Side-chain swaps in a minibinder against a Cutibacterium protein

The target is a conserved domain protein from Cutibacterium, and the sequence used here may be a single domain of it. Its binding site has an exposed strand in the middle, an acidic helix with outward-facing leucines on one side, and a second helical stretch of aromatic, aliphatic and acidic residues on the other.

Target sequence: MMWHVRLSLRAVSEDMMLDALEALDHLSPVASLSQDGRTGSIAVFVEADSLLHAAETAHTAVVEACGDVTVAGLEARPEGEFFADLDRPLFPPVVGYAEIAKAAGVSRQRIRQLAATAGFPAPVIKTAAGPLFPKAAAEQWARTRQPKAGRPKQASTS

Starting binder, 93 residues: GKIRYGKRPPHKKTKAFLKLITFNESFNFSFKPGYEVSPRSLETFRKHHKRYGGTVELIVINPSGRYVEVEVDLEEFIKTPKKVIEEYVKLLN

Structure prediction before any mutation:
């Protein structure tokens, strides 16, 4: 079985990572490097009969290729699961205040007031146009919230 | 795409690789002149590019440490990678 194994590394340099890529060429390597160039990762593909054997093989190969580095983490997954994960969206669907207000049947001004109450969803990100929330959490909140008071809407149909 | 030149410490061999530049990090794959691209390395690169977006650059470094960085279209580059790399090696001499 083929495994994707990624080692998180510290005390790296760009030249070290490029040399490691060359030394690991037979394992289909990928290197990543932080913007400051001091941390990164190396991932390889390893044929092994178990997760632990794959991890051990990859760890040995990467450490030998890099030399004097600190290994800060290791992730091992079957190849198919690794590639399938890359096909998934990075973020779940999100909505802003306007969408939440529409789902709850209230004004945007009212939603900003309600956003201060317990149980309102936490935002996942803030933009210049305002916070964004997980769509599923916002819809669940809108469906399950209890208005304090209000008139029945169906009274006008008689 | 812009072409950029620079200098690194001397090496014994010409090196070439692709870099995917995203908003917070870079990903690097090694090509050796004259060698085939691993199908797994290429697939990993394509899927990262699709997932994160970003700019794809080819970097070629000659033995004296002179190098070029150039933005490429991934799918066009992989049709003739050896030819493109050799052209940049000539420019660095």
């Amino acid at each position: 079985m083929m495994w994707h194994v990624r080692l998180s590394l510290r005390a790296v340099s760009e030249d070290m990572m490029l040399d490691a890529l060359e030394a690991l060429d037979h394992l289909s390597p990928v290197a990543s490097l932080s913007q400051d160039g001091r941390t990164g990762s190396i991932a390889v593909f390893v044929e092994a009969d178990s997760l632990l054997h794959a991890a051990e093989t990859a760890h040995t190969a990467v450490v030998e290729a890099c030399g004097d580095v600190t290994v800060a983490g290791l992730e091992a997954r079957p190849e198919g699961e690794f590639f399938a994960d890359l096909d998934r969206p990075l973020f779940p669907p999100v909505v802003g205040y306007a969408e939440i207000a529409k789902a709850a049947g209230v004004s945007r001004q009212r939603i900003r007031q309600l956003a201060a109450t317990a149980g309102f969803p936490a935002p996942v990100i803030k933009t210049a146009a305002g916070p964004l929330f997980p769509k599923a959490a916002a819809e669940q909140w809108a469906r399950t919230r209890q208005p304090k008071a209000g008139r029945p809407k169906q009274a006008s149909t008689s | 795409g812009k072409i950029r030149y620079g200098k690194r410490p001397p090496h014994k061999k010409t090196k070439a690789f692709l870099k995917l530049i995203t908003f917070n990090e870079s990903f690097n794959f090694s090509f050796k002149p004259g060698y085939e691209v691993s199908p797994r390395s290429l697939e990993t690169f394509r899927k990262h590019h699709k997932r994160y977006g970003g700019t794809v650059e080819l970097i070629v470094i000659n033995p004296s440490g002179r190098y070029v960085e150039v933005e490429v279209d991934l799918e066009e580059f992989i049709k003739t990678p050896k030819k493109v790399i050799e052209e940049y090696v000539k420019l660095l001499n």

All structures and binding effects described here are computed predictions, not measurements. Each variant is made from the best design so far, called the parent sequence, and compared with it. Swaps always refer to the binder.

The complex between the target and the N28L variant is predicted to be tighter than that of the starting design. Binder Asn28, in the third strand, makes a backbone hydrogen bond with target Ala31. Leucine keeps that bond and also rests against target Leu18, while binder Phe17 gains contact with target Leu21. A nonpolar residue probably suits these greasy surroundings better than an amide does. This variant becomes the parent sequence.

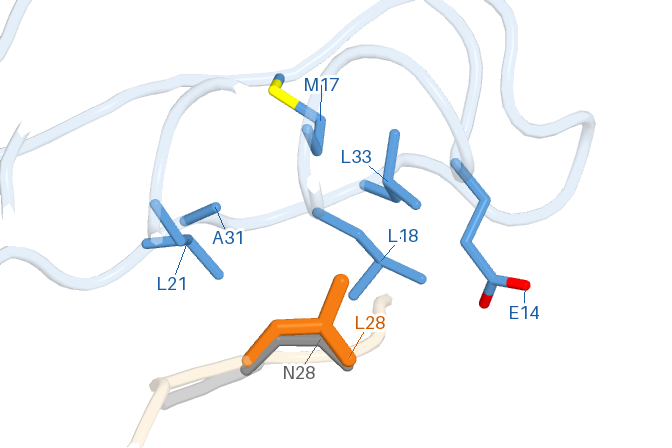
N28L is shown near target Leu18, Leu21 and Ala31, with the old side chain gray, the new one orange and target residues blue. Each close-up shows one of several predicted models, with close polar atoms joined by dashes; the text follows the consensus of the predictions, so the two can differ.

For F27Y+L28A, the predicted binding outlook is neutral. Either ring at binder position 27 lies against target Ser32. Alanine at 28 keeps the backbone bond to target Ala31 but no longer reaches Leu18, which suggests that leucine's extra packing is not the whole reason it outperforms asparagine. The parent sequence stays.

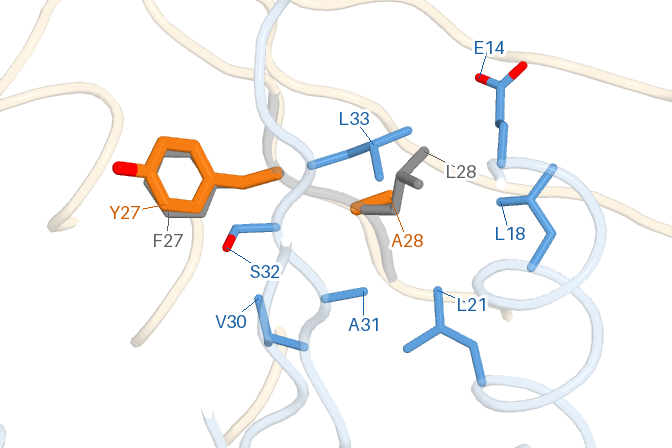
F27Y+L28A is shown with target Leu18, Ala31 and Ser32.

In the K47W+R51F variant, the modelled association with the target is weaker than in the parent sequence. In the binder's first helix, Lys47 forms a salt bridge with target Asp87 and touches Phe83 and Leu86, while binder Arg51 hydrogen bonds to the target backbone at Asp85, Leu86 and Arg88. The aromatic replacements keep only packing against target Leu86 and Leu90, and binder His48 loses its contact with Leu86. The missing polar interactions are a likely cause, though neither swap can be blamed individually. Both are dropped.

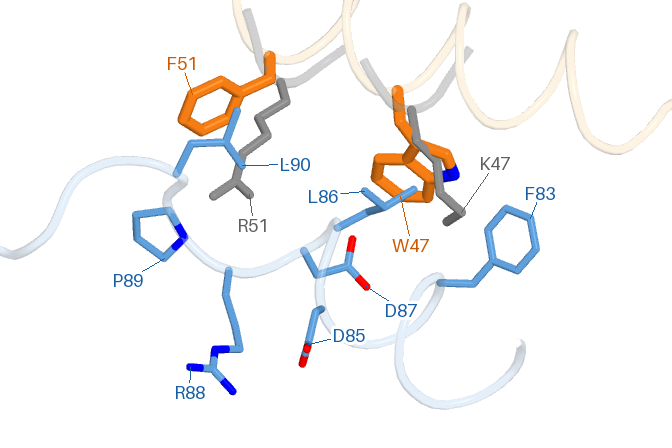
K47W+R51F is shown with target Phe83 and the stretch from Asp85 to Leu90.

Carrying E25D+T44F, the binder is expected to bind less well than the parent sequence. Binder Glu25, in a loop, only grazes the target, whereas aspartate settles against target Leu33. In the binder's helix, phenylalanine at 44 meets target Val30 and Phe82 just as threonine does, but binder Arg51 loses its hydrogen bond to the backbone of target Asp85. The bulky ring may disturb how the helix sits. The pair is set aside.

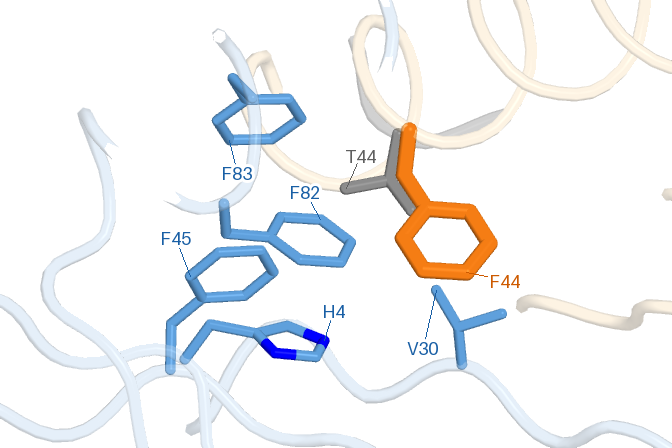
T44F is shown among target Val30, Phe45, Phe82 and Phe83.

Predicted binding under R8K+F17I is preserved. Binder Arg8, in a loop, pairs with target Glu14 and Asp15, and lysine keeps only Asp15. In the second strand, isoleucine at 17 retains target Leu18 but gives up Leu21, and binder Leu28 loses touch with target Leu18. These losses appear tolerable, but the swaps are not kept.

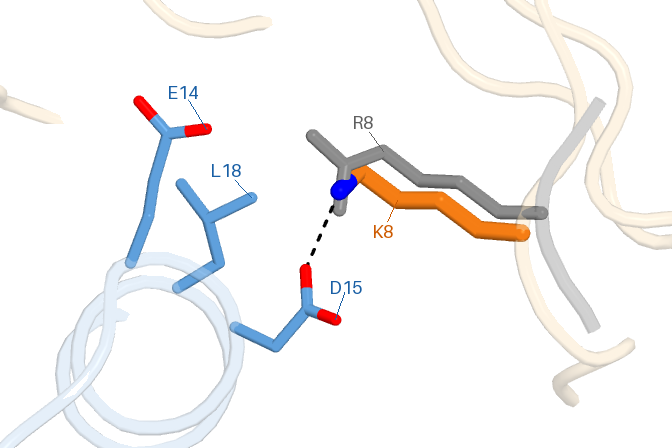
R8K is shown beside target Glu14, Asp15 and Leu18.

The E25D+R40Y complex is computed to be about as tight as that of the parent sequence. Binder Arg40, in the first helix, lies across target Met2 and Phe45 and forms a salt bridge with Glu79. Tyrosine keeps the packing, adds target Phe83 and hydrogen bonds to Glu79, perhaps making up for the lost charge. Binder Asp25 again meets target Leu33. Neither swap goes forward.

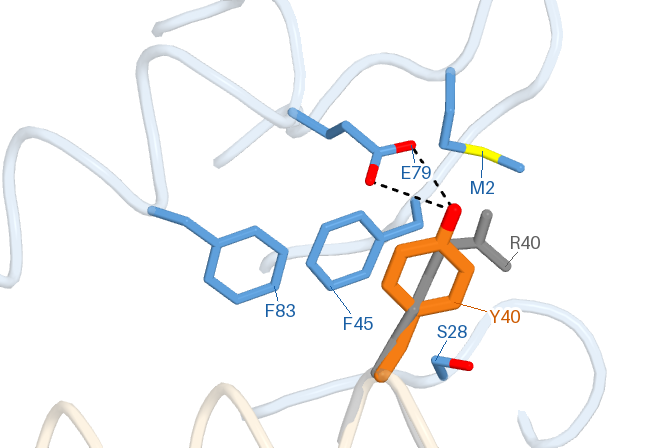
R40Y is shown with target Met2, Phe45, Glu79 and Phe83.

The modelled outlook for S26I is neutral. Binder position 26, in the third strand, pairs with target Leu33 through backbone atoms, which isoleucine supplies as well as serine does. Binder Thr22 and Lys32 pick up target Gln35 and Asp25, respectively, while binder Phe17 loses target Leu21 and binder Leu28 loses target Leu18. The parent sequence is unchanged.

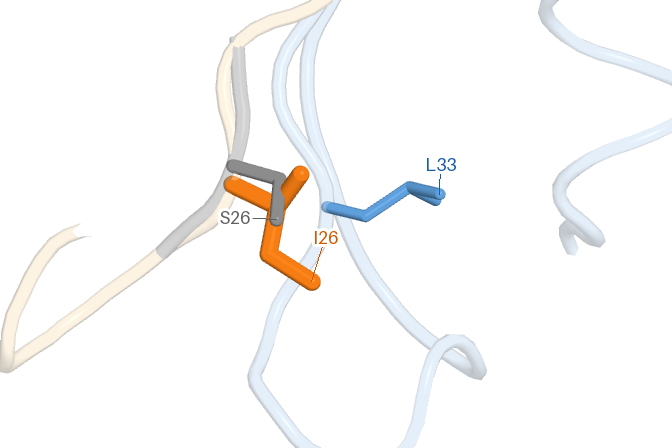
S26I is shown next to target Leu33.

In the F17L variant, the hold on the target is predicted to be about as strong as in the parent sequence. Like isoleucine, leucine touches target Leu18 without reaching Leu21, and binder Leu28 again slips off target Leu18. An aromatic ring thus seems optional here, though Phe17 is retained.

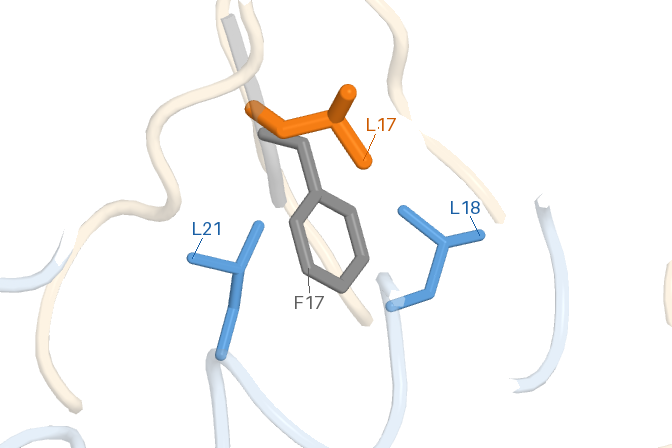
F17L is shown with target Leu18 and Leu21.

Carrying K15Y+F17L, the binder is essentially unchanged in computed binding. Binder Lys15, in the second strand, makes salt bridges with target Asp19 and Glu22. Tyrosine instead hydrogen bonds to the former and leans on the latter, which binder Lys13 now also touches. Leucine at 17 behaves as it does alone, so the new contacts may offset the lost ion pairs. The variant is not adopted.

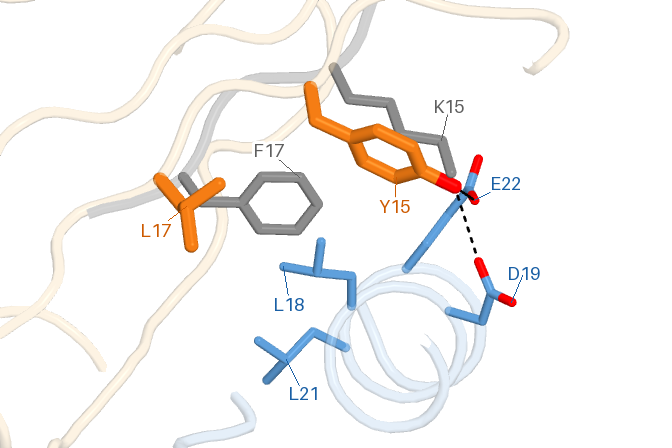
K15Y+F17L is shown with target Leu18, Asp19, Leu21 and Glu22.

Binding under E25D alone is expected to be preserved. Glutamate skims target Ser32, Leu33 and Ser34, while the shorter aspartate rests on Leu33 with no evident benefit, so it is not kept. Because this swap is neutral by itself, T44F is the likely source of the loss in E25D+T44F.

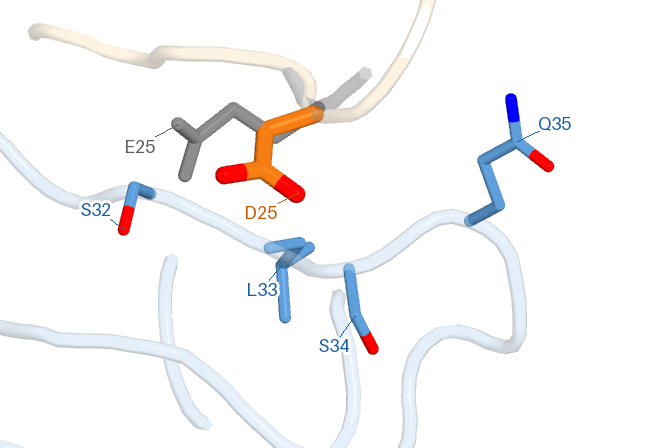
E25D is shown along target Ser32 to Gln35.

The target is predicted to bind the N24D variant about as tightly as it binds the parent sequence. Binder Asn24, in the same loop, makes only glancing contact with target Ser34 and Gln35, and aspartate merely brushes Gln35. A side chain so peripheral probably has little to gain or lose. Asparagine stays.

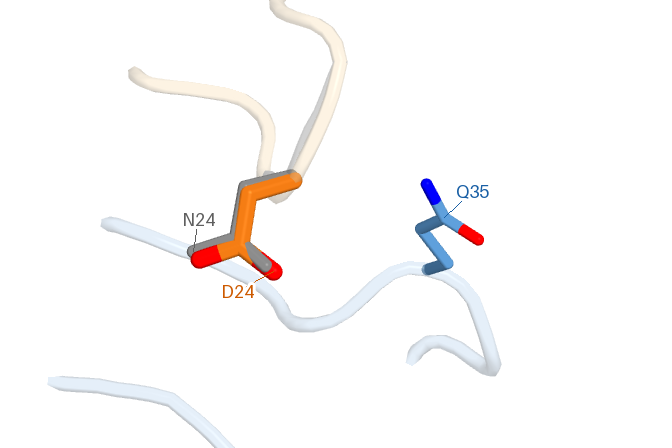
N24D is shown near target Gln35.

For R40H, the computed outlook is neutral. Histidine keeps target Phe45, gives up Met2, gains Phe83 and replaces arginine's salt bridge to Glu79 with a hydrogen bond. Together with the tyrosine result, this suggests that the position accepts various side chains that combine a packing surface with a polar group. The parent sequence keeps arginine.

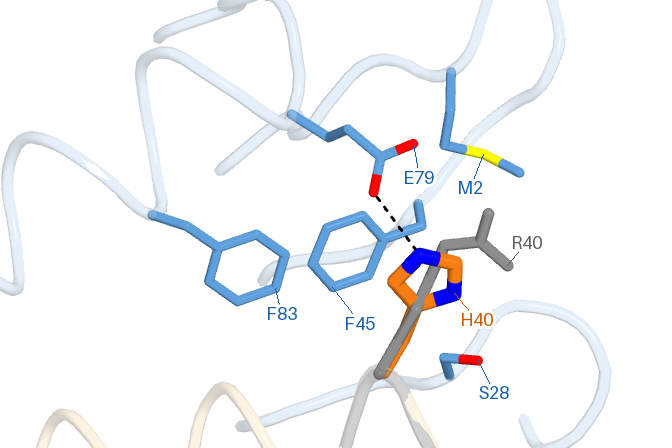
R40H is shown among target Met2, Phe45, Glu79 and Phe83.

In the R51K variant, modelled binding is about as strong as in the parent sequence. Of arginine's hydrogen bonds to the target backbone, lysine keeps that to Asp85, and it adds a salt bridge to the same residue while lying against target Leu86 and Leu90. Binder Arg40 shifts its packing from target Glu79 to Ser28. Either long cationic side chain seems adequate, and the swap is not carried forward.

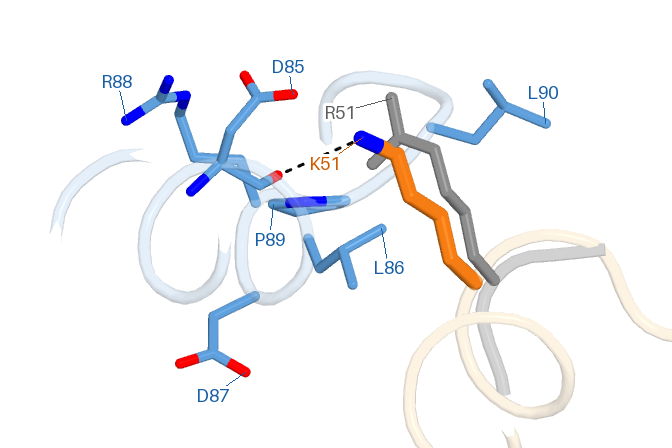
R51K is shown with target Asp85, Leu86, Arg88 and Leu90.

Carrying K19A+S26A, the binder roughly matches the parent sequence in predicted binding. Binder Lys19, in the second strand, pairs with target Glu14, whereas alanine makes no lasting contact. Alanine at 26 keeps the backbone bond with target Leu33, and binder Leu28 loses target Leu18. The salt bridge may be dispensable because binder Arg8 also engages that glutamate. Neither alanine is kept.

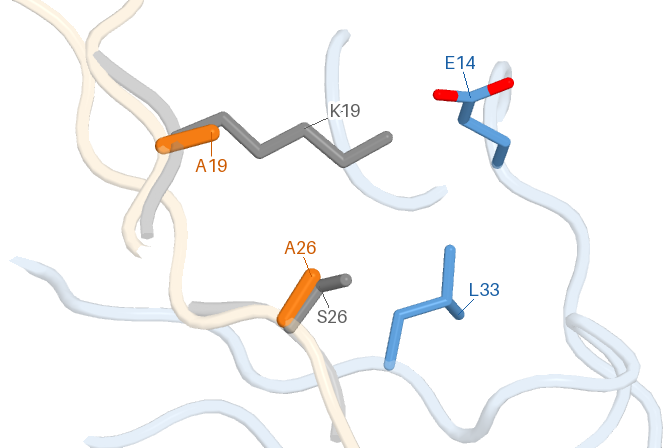
K19A+S26A is shown with target Glu14 and Leu33.

Predicted binding under K15R+F23K is improved. Arginine at 15 keeps lysine's salt bridges to target Asp19 and Glu22 and also lies against Glu22, and binder Phe17 shifts from target Leu21 to Glu22. At loop position 23, lysine keeps the backbone hydrogen bond to target Gln35. Arginine's broader contact may help, as may an added positive charge near an acidic target, but the two effects cannot be separated. This variant becomes the parent sequence.

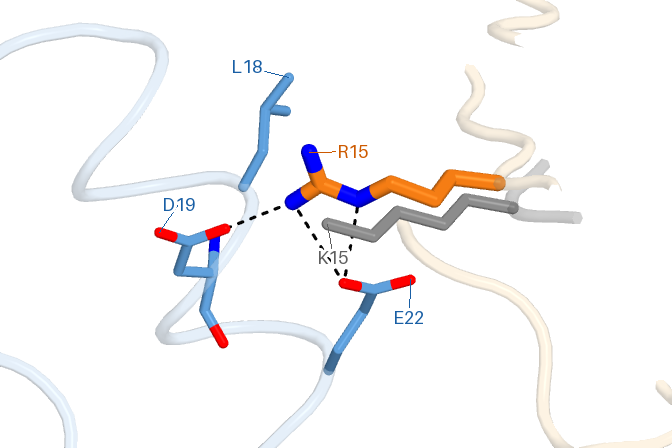
K15R is shown beside target Leu18, Asp19 and Glu22.

The L28F+K47G complex is modelled as about as tight as that of the new parent sequence. Phenylalanine at 28 keeps the backbone bond to target Ala31 and the contact with Leu18, trading Leu33 for packing against Glu14 and Ala31. Glycine at 47 gives up the salt bridge to target Asp87 and nearly all of lysine's packing, and binder His48 loses target Leu86. Meanwhile, binder Asn24 and Glu25 gain hydrogen bonds to target Gln35 and Ser32, respectively. Gains may be cancelling losses, and the parent sequence stands.

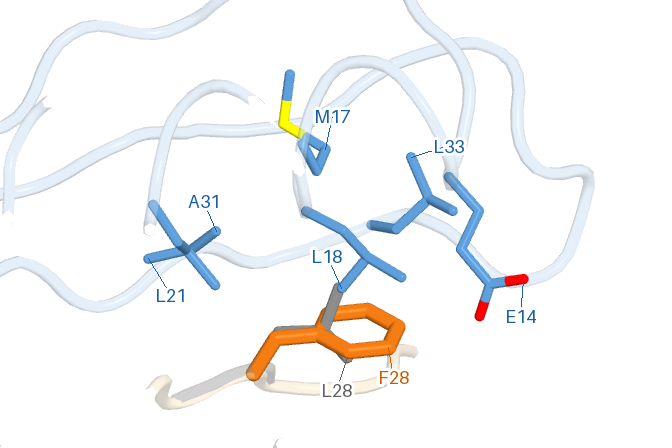
L28F is shown with target Glu14, Leu18, Ala31 and Leu33.

The best design overall is K15R+F23K+N28L, which is predicted to bind far better than the starting design and has a confidently modelled interface.

Final sequence: GKIRYGKRPPHKKTRAFLKLITKNESFLFSFKPGYEVSPRSLETFRKHHKRYGGTVELIVINPSGRYVEVEVDLEEFIKTPKKVIEEYVKLLN

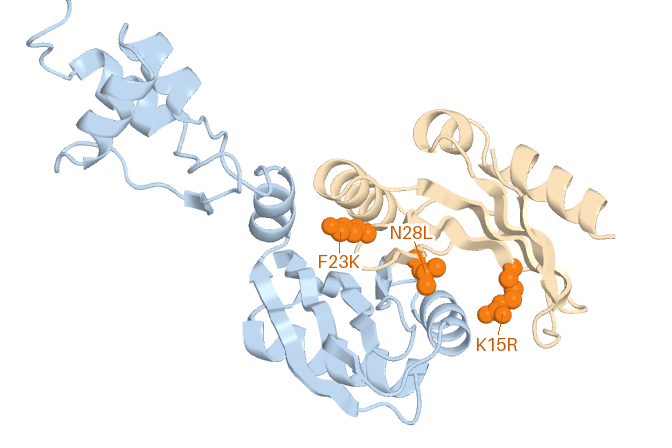
The whole final complex is shown with the target pale blue, the binder pale orange and the side chains changed by K15R+F23K+N28L as orange spheres.

The predictions favor a binder that pairs its third strand with target Ala31 and Leu33 through the backbone at positions 28 and 26. The side chain at 26 seems to matter little, while 28 does better with a nonpolar residue such as leucine than with asparagine. Facing the target helix from Glu14 to Glu22, they favor a hydrophobic residue at binder position 17 surrounded by positive charges, and the best design combines Arg15 with Lys23 in a loop.

On the binder's helix, the predictions favor a side chain at 40 that can both pack and make a polar contact with target Glu79, a compact residue such as threonine at 44, and arginine or lysine at 51. The changes to avoid are a bulky ring at 44 and aromatic replacements for both cationic residues at 47 and 51.